# Designing a minibinder against UPF0102 protein SAMN05720468_11469

The target was UPF0102 protein SAMN05720468_11469, from Fibrobacteraceae.

Target sequence: MNKNPQDINASKTNNKPKGNFVETQASAFLMRQGFKILARNYAYRGGELDIVAQENETIVFVEVKSVWNNQQGNPAARVNRDKQKKIWQTACHFLSTQKEFAPKGFDTPCRFDVLSARMYQKPLTFSHIRNAFEGSQVIPRC

Starting binder sequence: SLTPAEREVLREGREMVREAIRENGLEEIELPREIDGFRYRFFRDKSGRLYAAVDDAYIYYAQ

A model of the two together, with the target as the first chain:
Amino acid sequence: MNKNPQDINASKTNNKPKGNFVETQASAFLMRQGFKILARNYAYRGGELDIVAQENETIVFVEVKSVWNNQQGNPAARVNRDKQKKIWQTACHFLSTQKEFAPKGFDTPCRFDVLSARMYQKPLTFSHIRNAFEGSQVIPRC
Amino acid sequence: SLTPAEREVLREGREMVREAIRENGLEEIELPREIDGFRYRFFRDKSGRLYAAVDDAYIYYAQ
């Protein structure tokens, strides 16, 4: 049986928050852990930072990944190199332009973390992987 | 004080938690507690699983 509902716009009026559910819970999880949230979905030239957070003096760039099965190992922490490069370039733009949050520019301590969301749990849960990958040579404090 | 991003996270999170409580039939099982400046509420579903909501904006499996 083929179902083709054609009321696309009507179906979005009360259901639109679903698209950001994982990121919103990830941000709230970080706030509960004592982080400040500085920005969400910060975009520059085709790259995006899911969450820009702060722990003490350190700016923490957080990538949120969804894990759809309960297999063990550490593939959820891995961010491929092309994605790392885009994240890193976007982080450079954040540090050099967002003077309210990064007045020291590239002298600002920073790191890159991953939050892995276990989507097969209800409600979902998170694993927080600190220092999940290194920044490029352009960000000296990462 | 909260950043603008934090205010939106809390507003969105409260909507999501309220919906999760309703959709899963969660029943509050004790009085709210404040721990380190965070307000916790605790729930149980019909199967006996335990949940915690933090500031009504983040809900997780509390065991």
């Amino acid at each position: 049986m083929n179902k083709n509902p054609q009321d696309i716009n009507a179906s979005k009026t009360n259901n639109k928050p679903k698209g950001n559910f994982v990121e919103t819970q990830a941000s709230a999880f970080l706030m509960r852990q004592g982080f400040k949230i500085l920005a969400r979905n910060y975009a520059y030239r085709g790259g995006e930072l899911d969450i820009v957070a702060q722990e003490n003096e350190t700016i923490v760039f957080v990538e949120v990944k969804s894990v759809w099965n309960n297999q063990q190992g550490n593939p959820a922490a891995r961010v491929n190199r092309d994605k790392q490069k885009k994240i890193w370039q976007t982080a450079c733009h954040f540090l050099s332009t967002q003077k309210e949050f990064a007045p020291k520019g590239f002298d600002t301590p920073c790191r890159f973390d991953v939050l892995s969301a276990r989507m097969y749990q209800k409600p979902l849960t998170f694993s927080h992987i600190r220092n999940a990958f290194e920044g490029s040579q352009v960000i000296p404090r990462c | 004080s909260l950043t603008p991003a934090e205010r939106e996270v809390l507003r969105e999170g409260r909507e999501m938690v309220r919906e999760a409580i309703r959709e899963n039939g969660l029943e509050e099982i004790e009085l709210p507690r404040e721990i380190d400046g965070f307000r916790y509420r605790f729930f149980r579903d019909k199967s006996g699983r335990l949940y915690a909501a933090v500031d009504d904006a983040y809900i997780y499996y509390a065991q």

Every structure and binding outcome here was predicted by computation rather than measured.

## Mutant 1: V54→A

V54, on the binder's third strand, rested against target R32 and was trimmed to alanine. For this mutant, the predicted interface was weaker than that of the starting design, which remained the baseline.

Alanine only grazed R32, and binder Y51 left target P123 while binder Y61 found target K122. A methyl group was probably too small to support the arginine's long aliphatic stem.

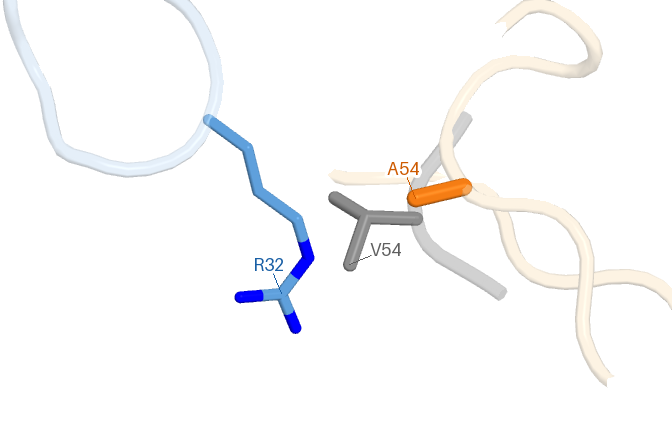
V54→A beside target R32, with the old side chain in gray, the new one in orange and the target residue in blue. Dashes in these pictures mark polar contacts in a single prediction; the text goes by what most predictions agree on, which may be fewer bonds.

## Mutant 2: E12→W

E12, on the binder's first helix, made a hydrogen bond to target T24 and a salt bridge to target R40. With tryptophan in its place, the prediction was for greatly reduced binding.

The mutant could not be placed reliably on the target. Losing the carboxylate's polar interactions was a likely cause, although the indole's bulk may also have mattered.

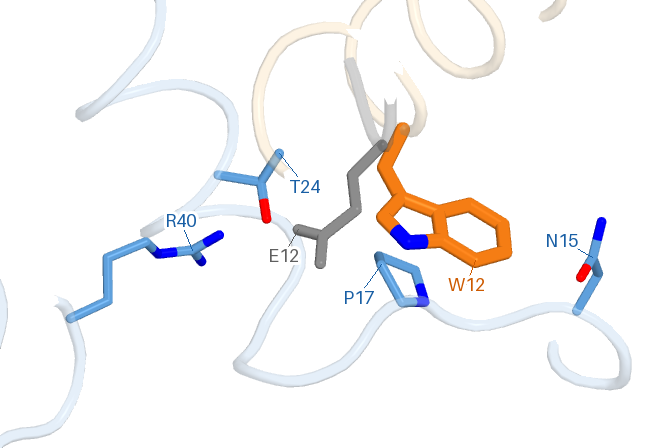
E12→W with target N15, P17, T24 and R40.

## Mutant 3: E6→L

Leucine replaced binder E6, which lay against target M31, K36 and I37, paired with the charge of K36 and hydrogen-bonded to the I37 backbone. When this change was modeled, the complex was severely destabilized.

Again, no trustworthy pose emerged. Leucine could offer nonpolar surface but neither polar interaction, suggesting that the glutamate had fastened the start of the helix to the target's strand.

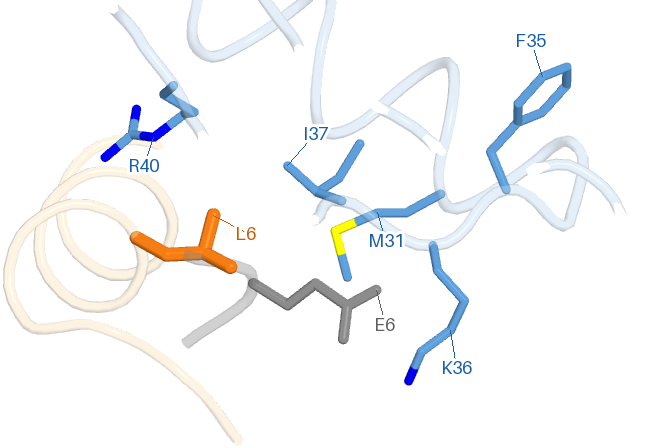
E6→L, with the mutant laid onto the baseline pose, among target M31, K36, I37 and R40.

## Mutant 4: M16→R

M16, midway along the binder helix, packed against target F21 and T24. According to the prediction, the arginine mutant bound far worse than the baseline.

Arginine kept F21 but lost T24, and the binder shifted. Binder Y58 and I59 came away from target Q25, as did binder Y51 from target P123. A long, charged side chain seemed a poor fit for this uncharged patch.

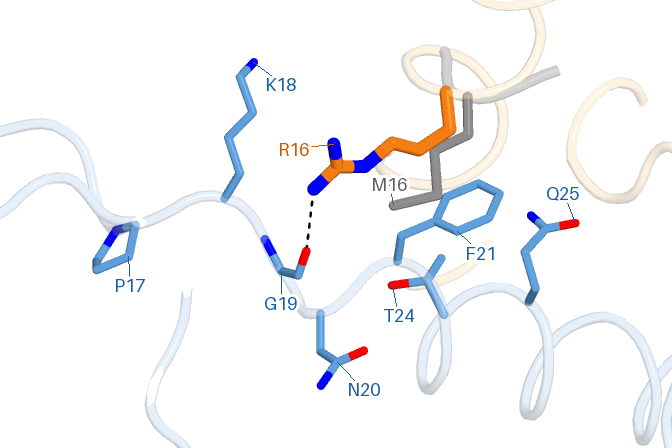
M16→R with nearby target residues, including F21, T24 and Q25.

## Mutant 5: L10→N

Binder L10 leaned from the helix onto target M31. Changing it to asparagine gave a complex predicted to be looser than the baseline.

The asparagine scarcely reached M31. Binder A5 gained contact with target R40, but the backbone hydrogen bond from binder I59 to target Q25 disappeared. A short polar amide was probably a poorer partner for methionine than leucine had been.

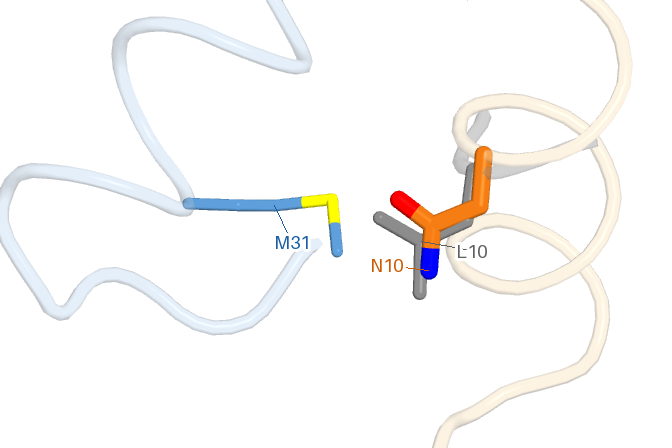
L10→N beside target M31.

## Mutant 6: F38→H

F38, on the binder's second strand, covered target M31 and R32. For the histidine mutant, the interface was predicted to hold about as well as before, and the change was not kept.

Histidine gave up M31 but stayed against R32 and hydrogen-bonded to its backbone. Binder Y61 also met target K122, while binder Y51 lost target P123. The polar gain may have roughly offset the lost packing.

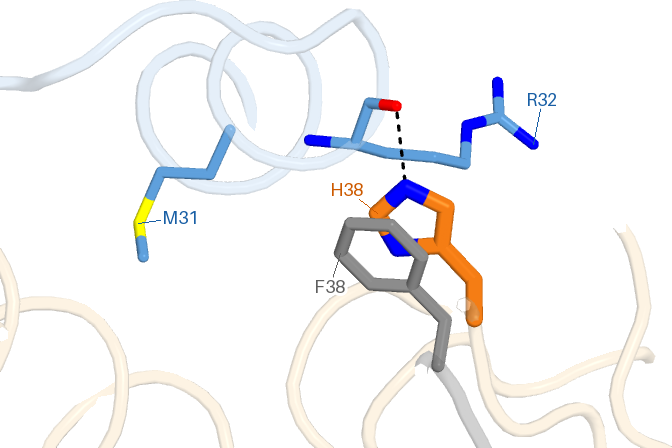
F38→H with target M31 and R32.

## Mutant 7: V54→D

Binder V54, the strand residue lying against target R32, was changed to aspartate. The computed result was reduced binding.

Aspartate kept the contact and even formed a salt bridge with R32. Elsewhere, binder A5 reached target R40 and binder I59 lost its hydrogen bond to target Q25. The ion pair perhaps failed to repay the cost of desolvating a carboxylate, and aspartate also suits strands less well than valine.

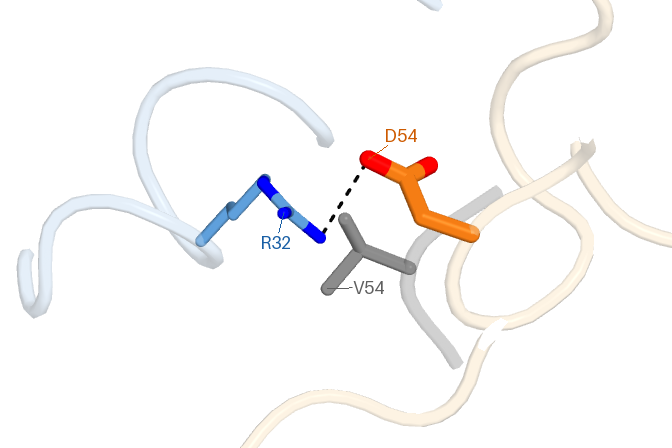
V54→D beside target R32.

## Mutant 8: A57→K

A57, on the binder's fourth strand, hydrogen-bonded through its backbone to target Q25. When lysine was modeled there, the complex was strongly destabilized.

Lysine found no lasting partner, and the pose moved. Binder Y40, Y51 and Y58 lost their respective contacts with target R32, P123 and F29, while binder Y60 and Y61 picked up target P123 and Q6. The backbone's close approach to the target may have depended on a small side chain.

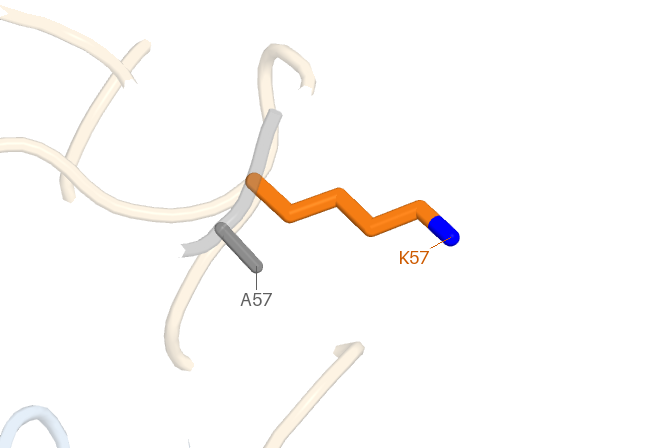
A57→K, with no target residue near enough to be drawn.

## Mutant 9: N24→Y

N24, at the far end of the binder helix, only brushed target K122. The prediction had the tyrosine mutant binding better than the starting design, and it became the baseline.

The ring lay against K122 and P123 in a target loop, although binder Y58 lost contact with target Q25. Proline rings and lysine methylenes both suit an aromatic face, so tyrosine probably engaged surface that asparagine could hardly reach.

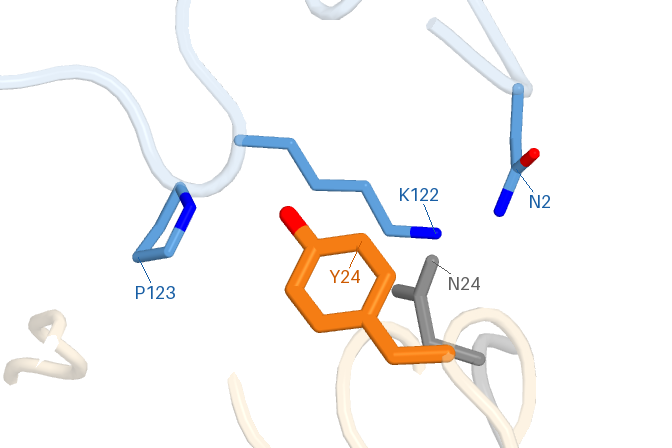
N24→Y with target N2, K122 and P123.

## Mutant 10: M16→L

Binder M16, seated against target F21 and T24, was changed to leucine. Predicted binding was essentially indistinguishable from the baseline, so methionine stayed.

Leucine touched the same target residues. Unlike arginine, a neutral side chain of about methionine's size apparently filled this site adequately, though it added nothing new.

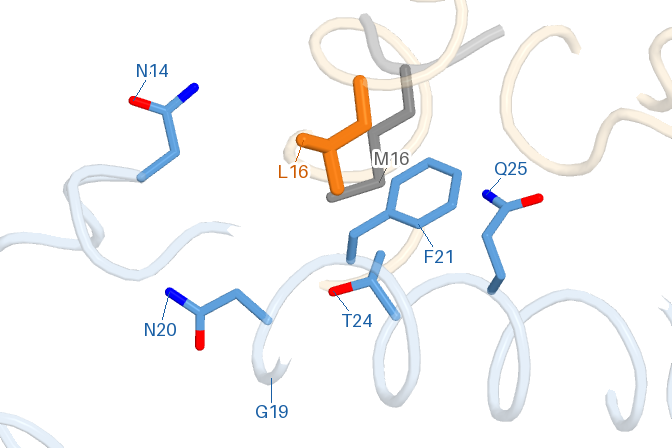
M16→L with nearby target residues, including F21, T24 and Q25.

## Mutant 11: V54→P

Proline replaced binder V54, the third-strand neighbor of target R32. For this mutant, the modeled interface was far weaker than the baseline's.

Proline still lay against R32, but binder Y24 lost target K122. With no amide hydrogen and a constrained backbone, proline probably strained the strand. Together with alanine and aspartate, it suggested that this position needed both nonpolar bulk and a preference for β structure.

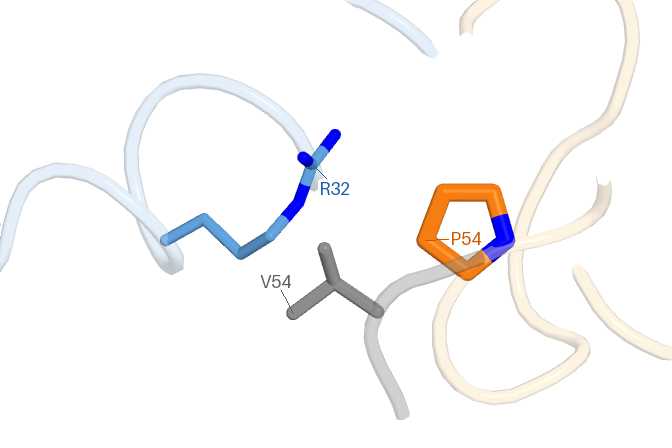
V54→P beside target R32.

## Mutant 12: E8→D

In the baseline, E8 on the binder helix formed a salt bridge with target R40. Shortening it to aspartate did little to predicted binding, and glutamate was retained.

Aspartate fell almost out of reach of R40, while binder Y40 gained packing against target R32. Either that gain compensated or the bridge was worth little, perhaps because binder E12 also paired with R40.

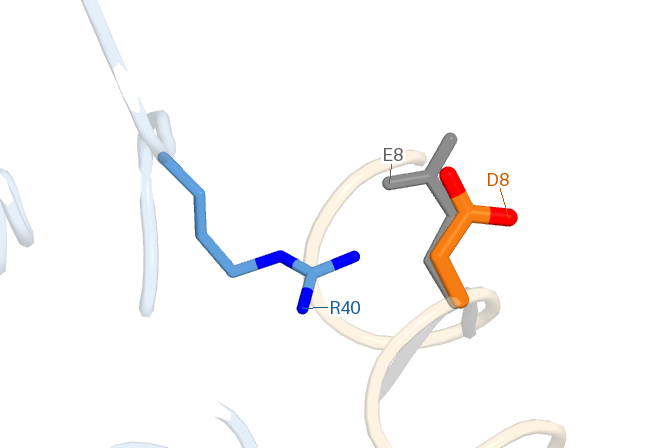
E8→D beside target R40, with the baseline binder laid onto the mutant's pose.

## Mutant 13: V9→L

V9, on the binder helix, nestled among target S27, A28, M31 and R40. When it was modeled as leucine, the complex was greatly destabilized.

Leucine touched target T24 in place of A28 and kept the other contacts. Binder E8 lost its salt bridge to R40, although binder Y58 regained target Q25. The site seemed sized for valine, with the longer side chain perhaps disturbing how the helices met.

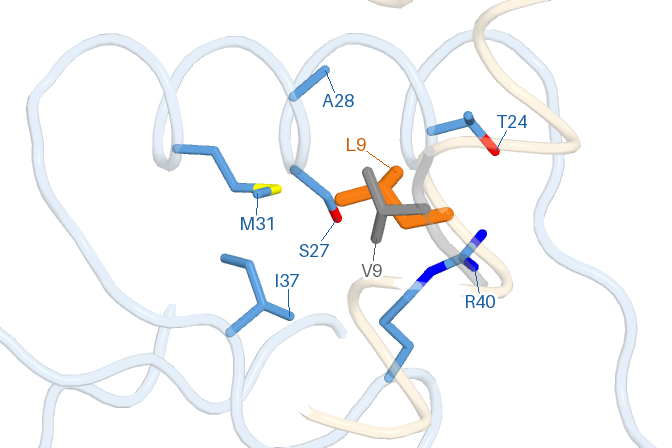
V9→L among target T24, S27, A28, M31, I37 and R40.

## Mutant 14: M16→Q

Glutamine took the place of binder M16, which contacted target F21 and T24. According to the prediction, this mutant bound better than the baseline, and the change was carried forward alongside N24→Y.

Glutamine preserved that packing and added a hydrogen bond to target Q25, while binder Y40 settled against target R32. Being neutral and close to methionine in length, it probably filled the same space while offering Q25 a polar partner.

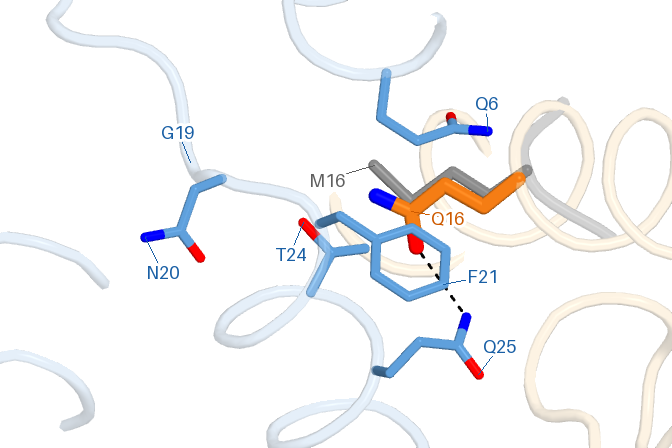
M16→Q with nearby target residues, including F21, T24 and Q25.

## Mutant 15: E15→W

E15, on the binder helix, made only glancing contact with target N9. The tryptophan mutant was predicted to bind about as tightly as the baseline and was not adopted.

The indole spread over target N15, K16 and P17. These contacts did not explain the flat result, though that stretch near the target's N terminus may have been too mobile to reward packing.

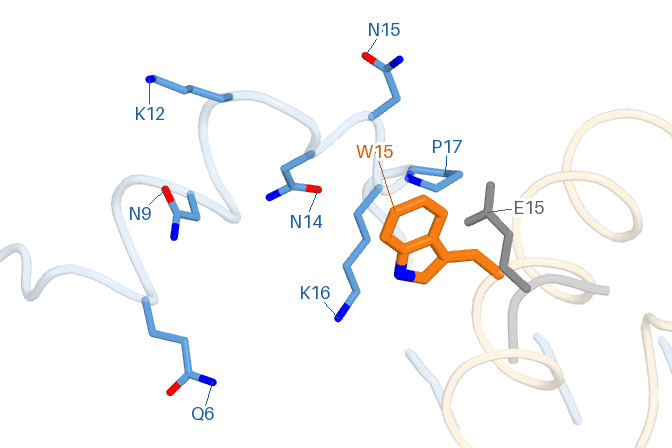
E15→W with nearby target residues, including N9, N15, K16 and P17.

## Mutant 16: Y60→N

Y60, on the binder's fourth strand, just skimmed target P123. For the asparagine mutant, the computed interface was about as strong as before, and the baseline stood.

Asparagine made similarly faint contact with target P123 and T125. The ring had probably contributed little at this peripheral position.

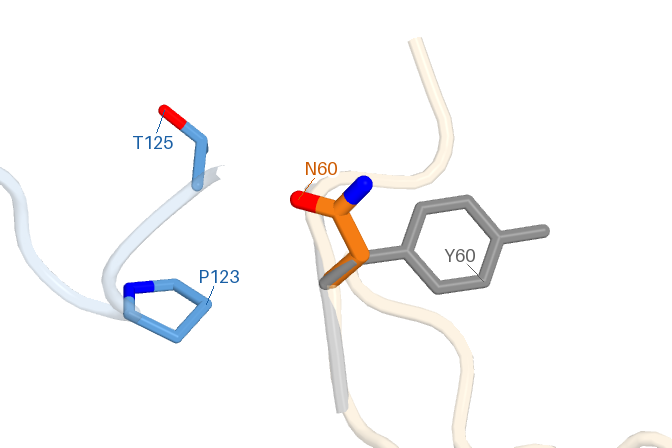
Y60→N with target P123 and T125.

## Mutant 17: Q16→S

Binder Q16 lay against target F21 and T24 and hydrogen-bonded to target Q25. With serine there, the prediction was for sharply reduced binding.

Serine retained only F21. Binder F38 also lost target M31, while binder Y58 gained target R32. Serine was probably too short to span the site. Like arginine, it lacked the T24 contact that methionine, leucine and glutamine all made.

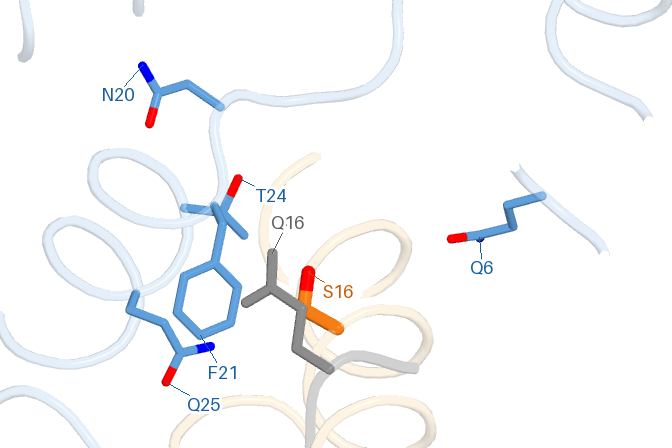
Q16→S with nearby target residues, including F21, T24 and Q25.

## Mutant 18: A20→I

Binder A20, a helical turn beyond Q16, had no consistent contact with the target. The isoleucine mutant was predicted to bind more tightly than the baseline, and the change was kept.

Isoleucine reached target F21. Its branched nonpolar side chain probably covered a part of the ring that alanine had left exposed.

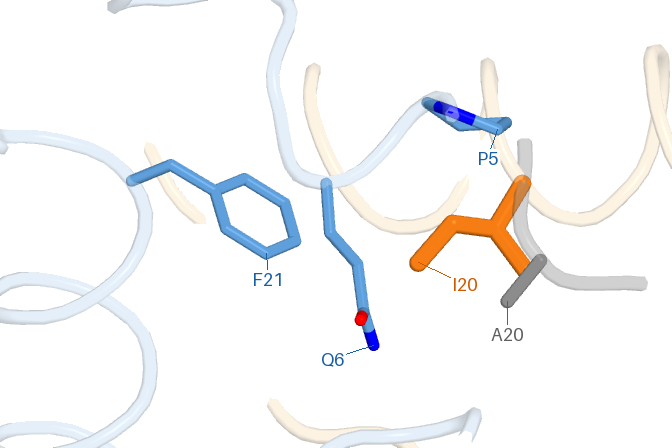
A20→I with target P5, Q6 and F21.

## The final design

The best design combined N24→Y, M16→Q and A20→I. Its interface was modeled with confidence, and it was predicted to bind far better than the starting design.

Final binder sequence: SLTPAEREVLREGREQVREIIREYGLEEIELPREIDGFRYRFFRDKSGRLYAAVDDAYIYYAQ

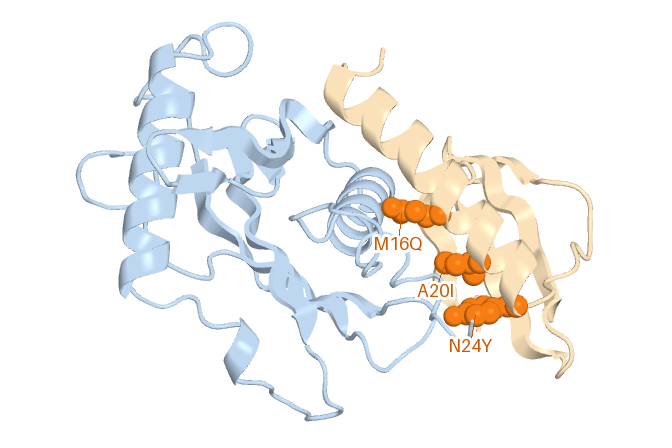
The whole final complex, with the target in pale blue, the binder in pale orange and the side chains that differ from the start as orange spheres.

## What this target wanted from a binder

The predictions favored a helix with acidic anchors around a closely fitted nonpolar center. Binder E6 engaged target K36 and the I37 backbone, and binder E12 engaged target T24 and R40. Between them, the models preferred a compact valine at position 9, against target S27, A28 and M31, and a hydrophobic leucine at position 10, also against M31.

The predicted gains all came farther along that helix. Binder position 16 favored a neutral, medium-length side chain spanning target F21 and T24, ideally glutamine with its hydrogen bond to target Q25. Position 20 favored a larger aliphatic residue against F21, and position 24 an aromatic ring against the target loop at K122.

On the binder's sheet, the models favored valine at position 54 beside target R32 and a small residue at position 57, whose backbone met target Q25. Position 38 accepted either phenylalanine or histidine. Binder Y40 on target R32, Y58 on target A28, F29 and F126, and Y51, I59 and Y61 around target P123 also lined the interface, but were never varied.

The predictions argued against swapping the anchoring glutamates for hydrophobic residues, enlarging binder positions 9 or 57, making position 10 polar, putting arginine or serine at 16, or putting alanine, aspartate or proline at 54. A new contact alone was not enough, as D54 and W15 in the binder showed. The favored changes left the anchors in place and added complementary contacts at target F21, Q25 and K122.